The target was a VOC family protein from Pseudoalteromonas. Its site combined a helix face, neighbouring strands and several loops, with nonpolar patches set among acidic side chains.

Target sequence: MSNPFHLSLVVPELRLSEEFYVNFLGCKKGRDTGKWIDIIFFGHQLTLHQETETMKAQSIDHFGVILEKAEWLSIIQKVEVDTLPFVLPPNEKTNDDNSESGKFIINDPAGNLIEFKFYKKSPLIIVS

The starting design was a helical minibinder of 85 residues: SFSRAYGLLRFKSLPKILENHGITPEQAKESVKKLYQNGKLYRKVYREMVPIAKLYDEGKLTEEETKKRLAEVLKRAIKELEAQQ

Here is the predicted structure of the unmutated complex.
Amino acid sequence: MSNPFHLSLVVPELRLSEEFYVNFLGCKKGRDTGKWIDIIFFGHQLTLHQETETMKAQSIDHFGVILEKAEWLSIIQKVEVDTLPFVLPPNEKTNDDNSESGKFIINDPAGNLIEFKFYKKSPLIIVS
Amino acid sequence: SFSRAYGLLRFKSLPKILENHGITPEQAKESVKKLYQNGKLYRKVYREMVPIAKLYDEGKLTEEETKKRLAEVLKRAIKELEAQQ
């Protein structure tokens, strides 16, 4: 029984970001206060806060999620159907243990980089 | 709630805003794609565009004035991107 990850982002326009995560990516929404909302981001809690004069985004490099390959491919299809460009195009490789992995990166509407990965065989640091 | 102003800020809408202000469809598409792929600059642009869209929602700008101001933000960002060569 793993503990879910939590990430908090401050975004310029809450409802536009909601549309991306809920409608485009297919995430479910949790709580919604109008000033912040919870996104159920692939089993983790992503909280989006409306930017204000006193609450500004802090820079992060990127964030992401490790998915089963089938779901990883389904996100790629959504990106391609919508003609959204990749920041990093889907790239697959064979690892040293002959297992496969892959990744790609897109932006959200607030310019946050989101990396989507799969591993055919989970690395030792990701407990199954 | 979602509004018409937020429709103007969708990635799909941005090339059309540039086309209406003197940029060919091919140039607009390529420029917006390059801007999108530069995450820092894209975040800056988004922050500048949102207040303009809110003025439109509040009835303080016409649609034409809104698109003109949005195009100015995009053109400035594209020039900045090109200067980073």

All structures and outcomes described here were computed, and none was tested experimentally. Substitutions always refer to the binder.

Round 1, p.Tyr6Asp + p.Tyr36Met, lowered predicted affinity. Binder Tyr6, in helix 1, had hydrogen-bonded to target Glu13, while Tyr36, in helix 3, lay against target Leu84, Pro85, Val87 and Asn107. The variant could not be placed reliably. An acid beside a glutamate and the loss of a well-packed ring were both plausible causes.

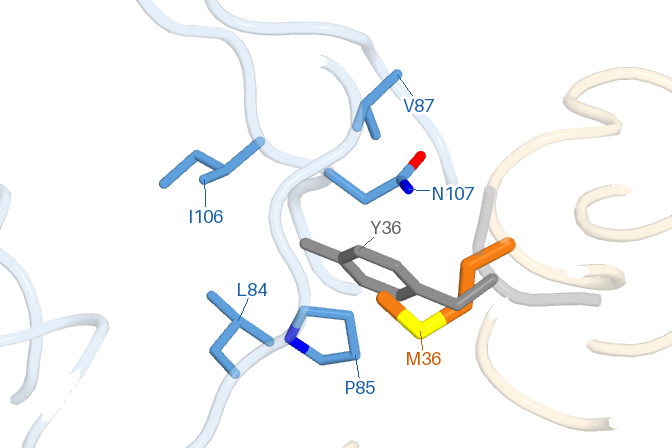
p.Tyr36Met near target Leu84, Pro85, Val87 and Asn107, with the old side chain gray, the new one orange and target residues blue. Each close-up shows one of several predicted models, with close polar atoms joined by dashes; a bond that most other predictions lack is treated as absent in the text.

In round 2, p.Arg43Leu + p.Arg47Val was disfavored by the calculation. On binder helix 4, Arg43 had touched target Ala110 and Arg47 had formed a salt bridge with target Glu51. No dependable pose emerged, perhaps because the shorter aliphatic side chains could not reach as far.

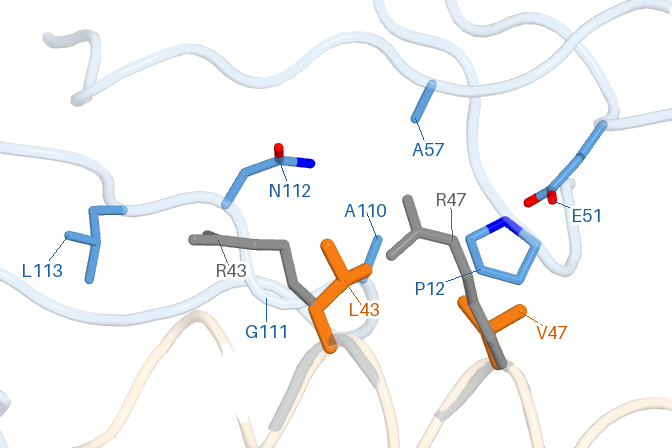
p.Arg43Leu + p.Arg47Val, overlaid on the earlier pose, near target Glu51 and Ala110.

Round 3, p.Ser1Asn + p.Phe2Ile + p.Arg10Lys, left predicted affinity about the same and was not kept. Binder Ile2 retained the phenylalanine's contacts with target Leu16 and Glu19 and added Arg15, while binder Asn1 found no steady partner. Binder Lys10 preserved the salt bridge to target Glu19, so similar chemistry apparently did the same job.

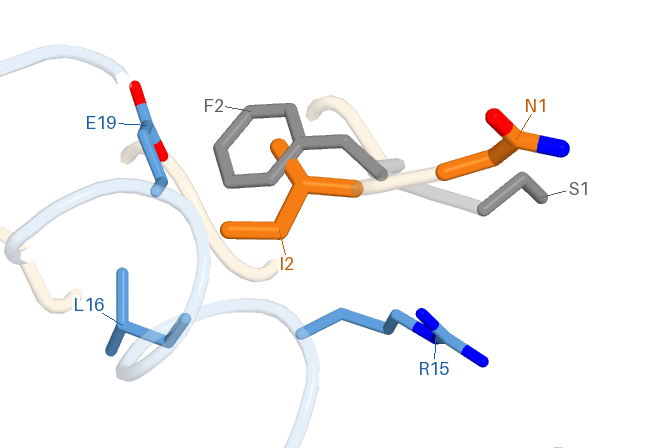
p.Ser1Asn + p.Phe2Ile beside target Arg15, Leu16 and Glu19.

In round 4, p.Tyr6Lys + p.Lys33Gln was predicted to bind about as well, leaving the starting design as the current lead. Binder position 6 traded target Glu13 for packing against Arg15 and Leu16, which may have compensated. Binder Gln33 still rested on target Pro85, suggesting that this contact needed no charge.

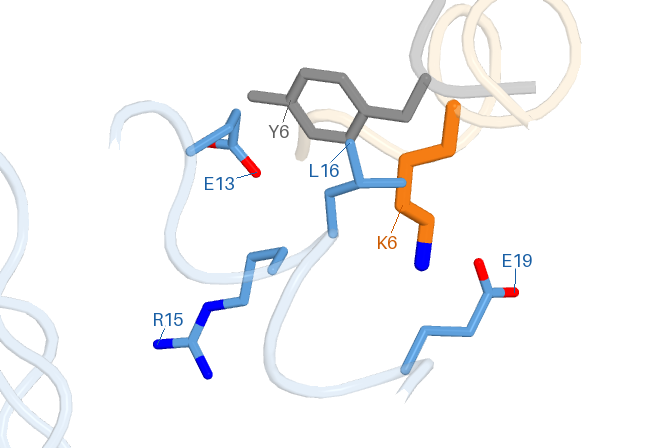
p.Tyr6Lys with target Glu13, Arg15, Leu16 and Glu19.

With p.Ser1Trp + p.Arg10Asp + p.Arg47Tyr in round 5, the modelled interface deteriorated sharply. Both binder arginines had formed salt bridges, to target Glu19 and Glu51, and the variant had no trustworthy pose. Reversing a charge opposite an acidic surface was a likely problem, though its effect was not isolated.

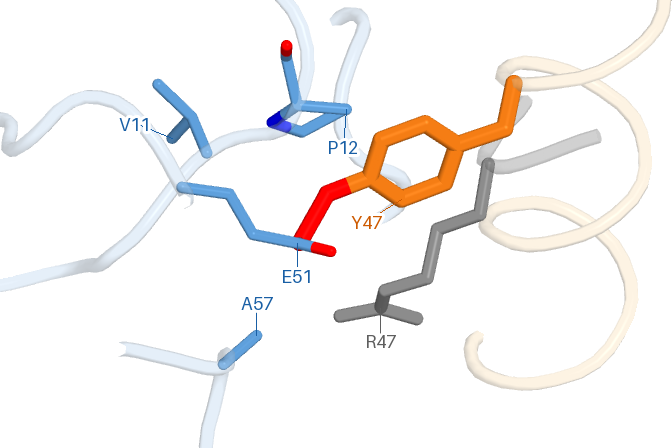
p.Arg47Tyr near target Pro12, Glu51 and Ala57.

Round 6, p.Arg47Phe + p.Lys54Arg, was neither favored nor disfavored by the calculation and was set aside. Binder Phe47 replaced a salt bridge with packing on target Pro12, Glu51 and Ala57. Binder position 54 exchanged its bridge to target Glu13 for a hydrogen bond to the Pro12 backbone. The new contacts seemed to offset the lost ion pairs.

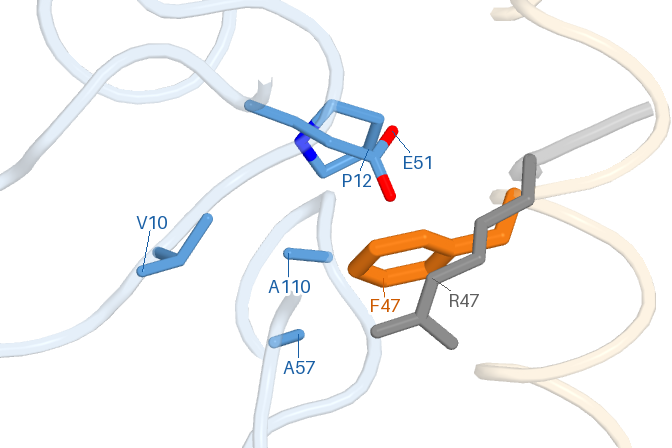
p.Arg47Phe near target Pro12, Glu51 and Ala57.

In round 7, p.Gly39Pro + p.Val50Leu was predicted to stabilize the complex and became the current lead. In binder helix 4, Gly39 had only grazed the target, whereas Pro39 packed on target Leu113. The longer Leu50 reached target Pro12 as well as Glu13. Elsewhere, binder Tyr6 gained target Leu16 and Glu19, and binder Arg10 switched its salt bridge from target Glu19 to Asp82. Added nonpolar contact probably helped, but neither substitution could be credited alone.

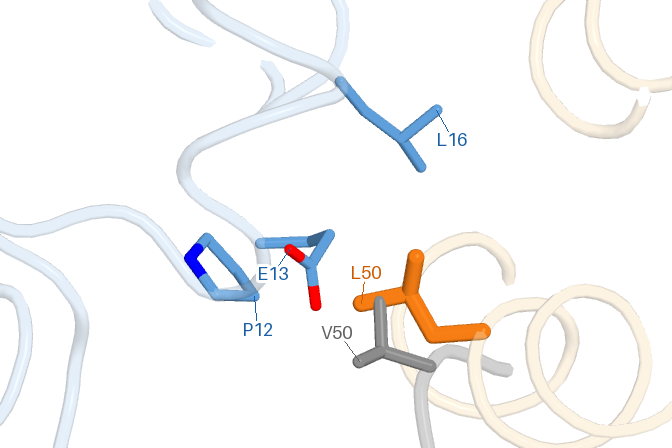
p.Val50Leu with target Pro12, Glu13 and Leu16.

Round 8, p.Pro39Ala + p.Met49Leu, was predicted to bind worse than this new lead. Binder Ala39 still touched target Leu113, and position 49 made no lasting contact either way. However, binder Lys33 left target Pro85, and binder Tyr42 lost its hydrogen bond to target Pro109. The proline's rigidity or the methionine's packing may have held these in register.

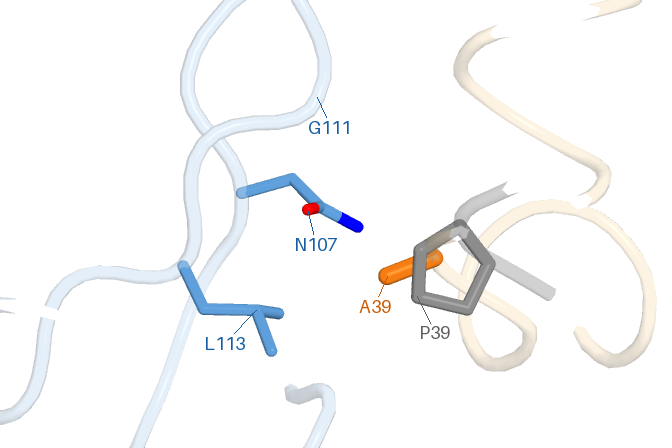
p.Pro39Ala beside target Asn107, Gly111 and Leu113.

For p.Tyr6Phe + p.Gln37Arg in round 9, predicted affinity was lower. Without the hydroxyl, binder Phe6 kept target Leu16 but touched Glu13 in place of Glu19. Binder Arg37 hydrogen-bonded to the backbone of target Phe86, as the glutamine had. These small differences did not clearly explain the loss.

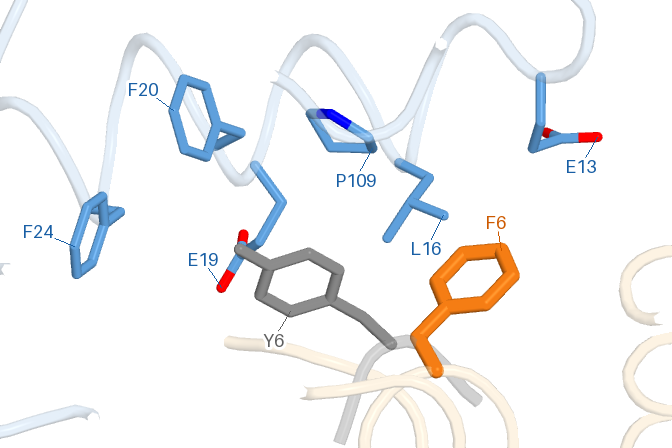
p.Tyr6Phe among target Glu13, Leu16, Glu19 and Phe20.

Round 10, p.Ile17Val + p.Leu41Ile, was favored by the calculation and carried forward. Neither position, in binder helices 2 and 4, contacted the target steadily before or after. Binder Tyr42 gained packing on target Asn107, but that had also happened in rounds 4, 6 and 8 without benefit. An adjustment within the binder's fold was one possible explanation.

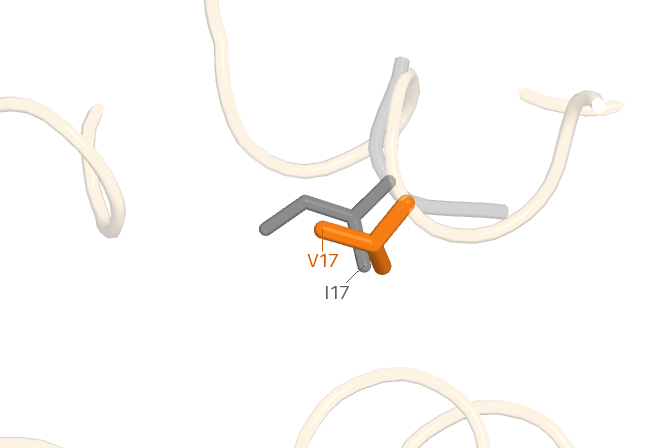
p.Ile17Val, with no target residue close enough to draw.

In round 11, p.Arg10Gln + p.Tyr36His was predicted to destabilize the complex severely. Binder Arg10 had paired with target Asp82, and binder Tyr36 had covered target Leu84 and Pro85. The variant's placement was uncertain. Glutamine lacks the charge and histidine is smaller and more polar, so two neighbouring anchors may have weakened together.

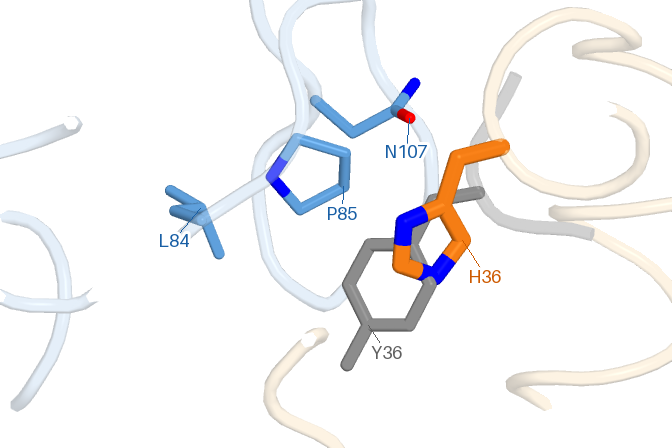
p.Tyr36His with target Leu84, Pro85 and Asn107.

With p.Leu8Ile + p.Pro15Ala + p.Ile23Ala in round 12, the modelled interface improved greatly, and all three joined the current lead. These binder positions, in helix 1, helix 2 and a loop, had no persistent target contact in either design. Yet binder Tyr6 now reached target Phe20, and binder Lys54 formed a salt bridge with target Glu13, while binder Tyr42 released target Asn107. The effect was presumably indirect. Removing a helical proline could have relaxed the fold, although that was not tested separately.

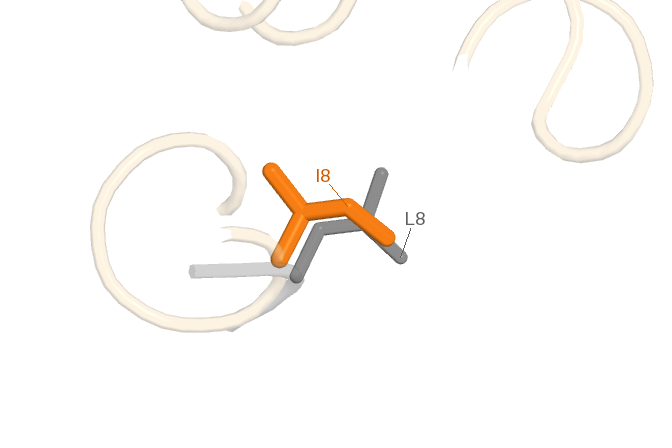
p.Leu8Ile, with no target residue within drawing distance.

Round 13, p.Tyr46Ser + p.Arg47Ile, gave much lower predicted affinity. Binder Tyr46 had spanned target Pro12, Pro109 and Ala110, with binder Arg47 touching target Pro12 and pairing with Glu51. No reliable pose remained. Serine was probably too small to cover both target loops, and isoleucine could not form the ion pair.

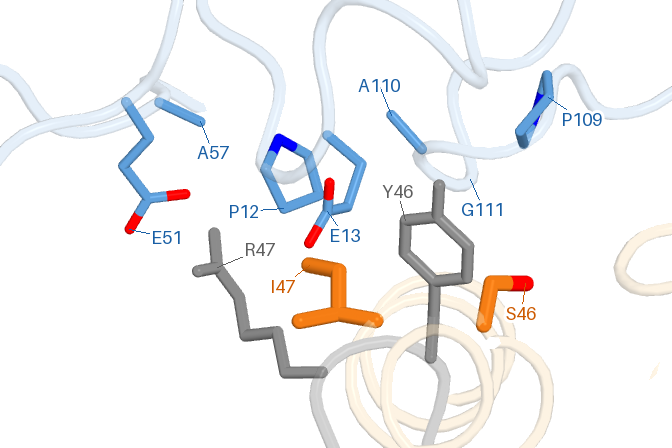
p.Tyr46Ser + p.Arg47Ile near target Pro12, Glu51, Pro109 and Ala110.

In round 14, p.Tyr36His + p.Arg47Tyr + p.Lys54Ala was strongly disfavored by the calculation. It removed the tyrosine lying on target Leu84 and Pro85, along with the salt bridges to target Glu51 and Glu13, and left the pose unresolved. Since an aromatic ring at binder position 47 had been tolerated in round 6, the other substitutions or the combined losses seemed likelier causes.

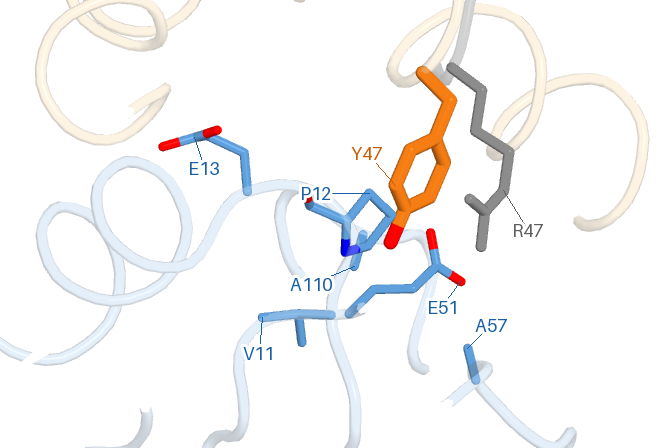
p.Arg47Tyr, overlaid on the earlier pose, near target Pro12, Glu13 and Glu51.

Round 15, p.Phe2Arg + p.Ser3Glu + p.Gln37Gly, was predicted to bind far worse. Binder Phe2 had sat against target Asn23 and Phe24, while binder Ser3 and Gln37 hydrogen-bonded to target Glu19 and the Phe86 backbone, respectively. With no credible pose to inspect, the suspects were lost aromatic packing, repulsion between glutamates, and a glycine loosening helix 3.

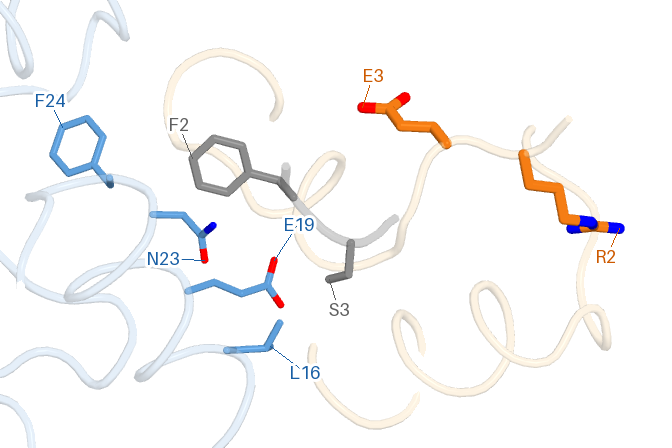
p.Phe2Arg + p.Ser3Glu, overlaid on the earlier pose, near target Glu19, Asn23 and Phe24.

After p.Lys33Phe + p.Arg43Val in round 16, the modelled interface deteriorated markedly. Binder Phe33 kept target Pro85, but the pose shifted. Binder Arg43 had hydrogen-bonded to the backbone of target Gly111, whereas Val43 lay against target Pro12 and Glu13. The salt bridge to target Asp82 and binder Tyr6's contact with target Phe20 also disappeared. Losing the long polar side chain may have let helix 4 slide.

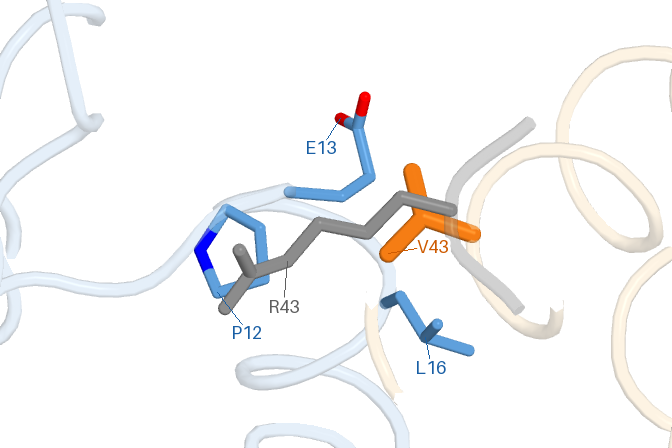
p.Arg43Val near target Pro12, Glu13 and Leu16, with the old binder overlaid on the new pose.

In round 17, p.Phe11Tyr + p.Tyr36Gln + p.Tyr42Phe was predicted to destabilize the complex greatly. Binder Phe11 and Tyr36 had shared target Pro85, and binder Tyr42 had hydrogen-bonded to the backbone of target Pro109. The variant could not be positioned with confidence. Added polarity at a nonpolar patch and the missing Tyr42 hydroxyl could each have contributed.

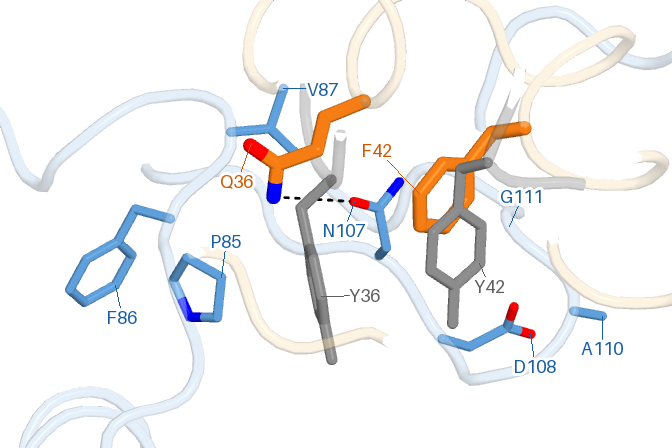
p.Tyr36Gln + p.Tyr42Phe near target Pro85, Val87, Asn107 and Gly111.

The best design was therefore that of round 12, predicted to bind far better than the start. It carried p.Leu8Ile + p.Pro15Ala + p.Ile17Val + p.Ile23Ala + p.Gly39Pro + p.Leu41Ile + p.Val50Leu.

Final sequence: SFSRAYGILRFKSLAKVLENHGATPEQAKESVKKLYQNPKIYRKVYREMLPIAKLYDEGKLTEEETKKRLAEVLKRAIKELEAQQ

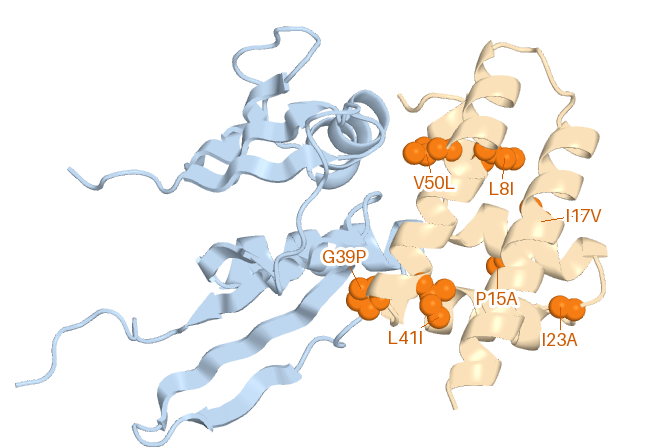
The final complex, with the target pale blue, the binder pale orange and side chains that differ from the start as orange spheres.

Overall, the predictions favored aromatic binder residues over the target's nonpolar patches: Phe2 on target Phe24, Tyr6 on target Leu16 and Phe20, Phe11 and Tyr36 around target Pro85, and Tyr42 and Tyr46 around target Pro109. They also favored nonpolar Pro39 and Leu50 together on binder helix 4, and aliphatic substitutions away from the interface.

Around this packing, the preferred model set the binder's basic Arg10, Arg47 and Lys54 against target Asp82, Glu51 and Glu13, although phenylalanine at 47 with arginine at 54 was tolerated early on. Binder Ser3, Gln37, Tyr42 and Arg43 supplied hydrogen bonds. Because substitutions always came in groups, the cautions remained inferences: the predictions argued against acids facing the target's carboxylates, smaller replacements for binder Tyr36 or Tyr46, and aliphatic side chains in place of binder Arg43.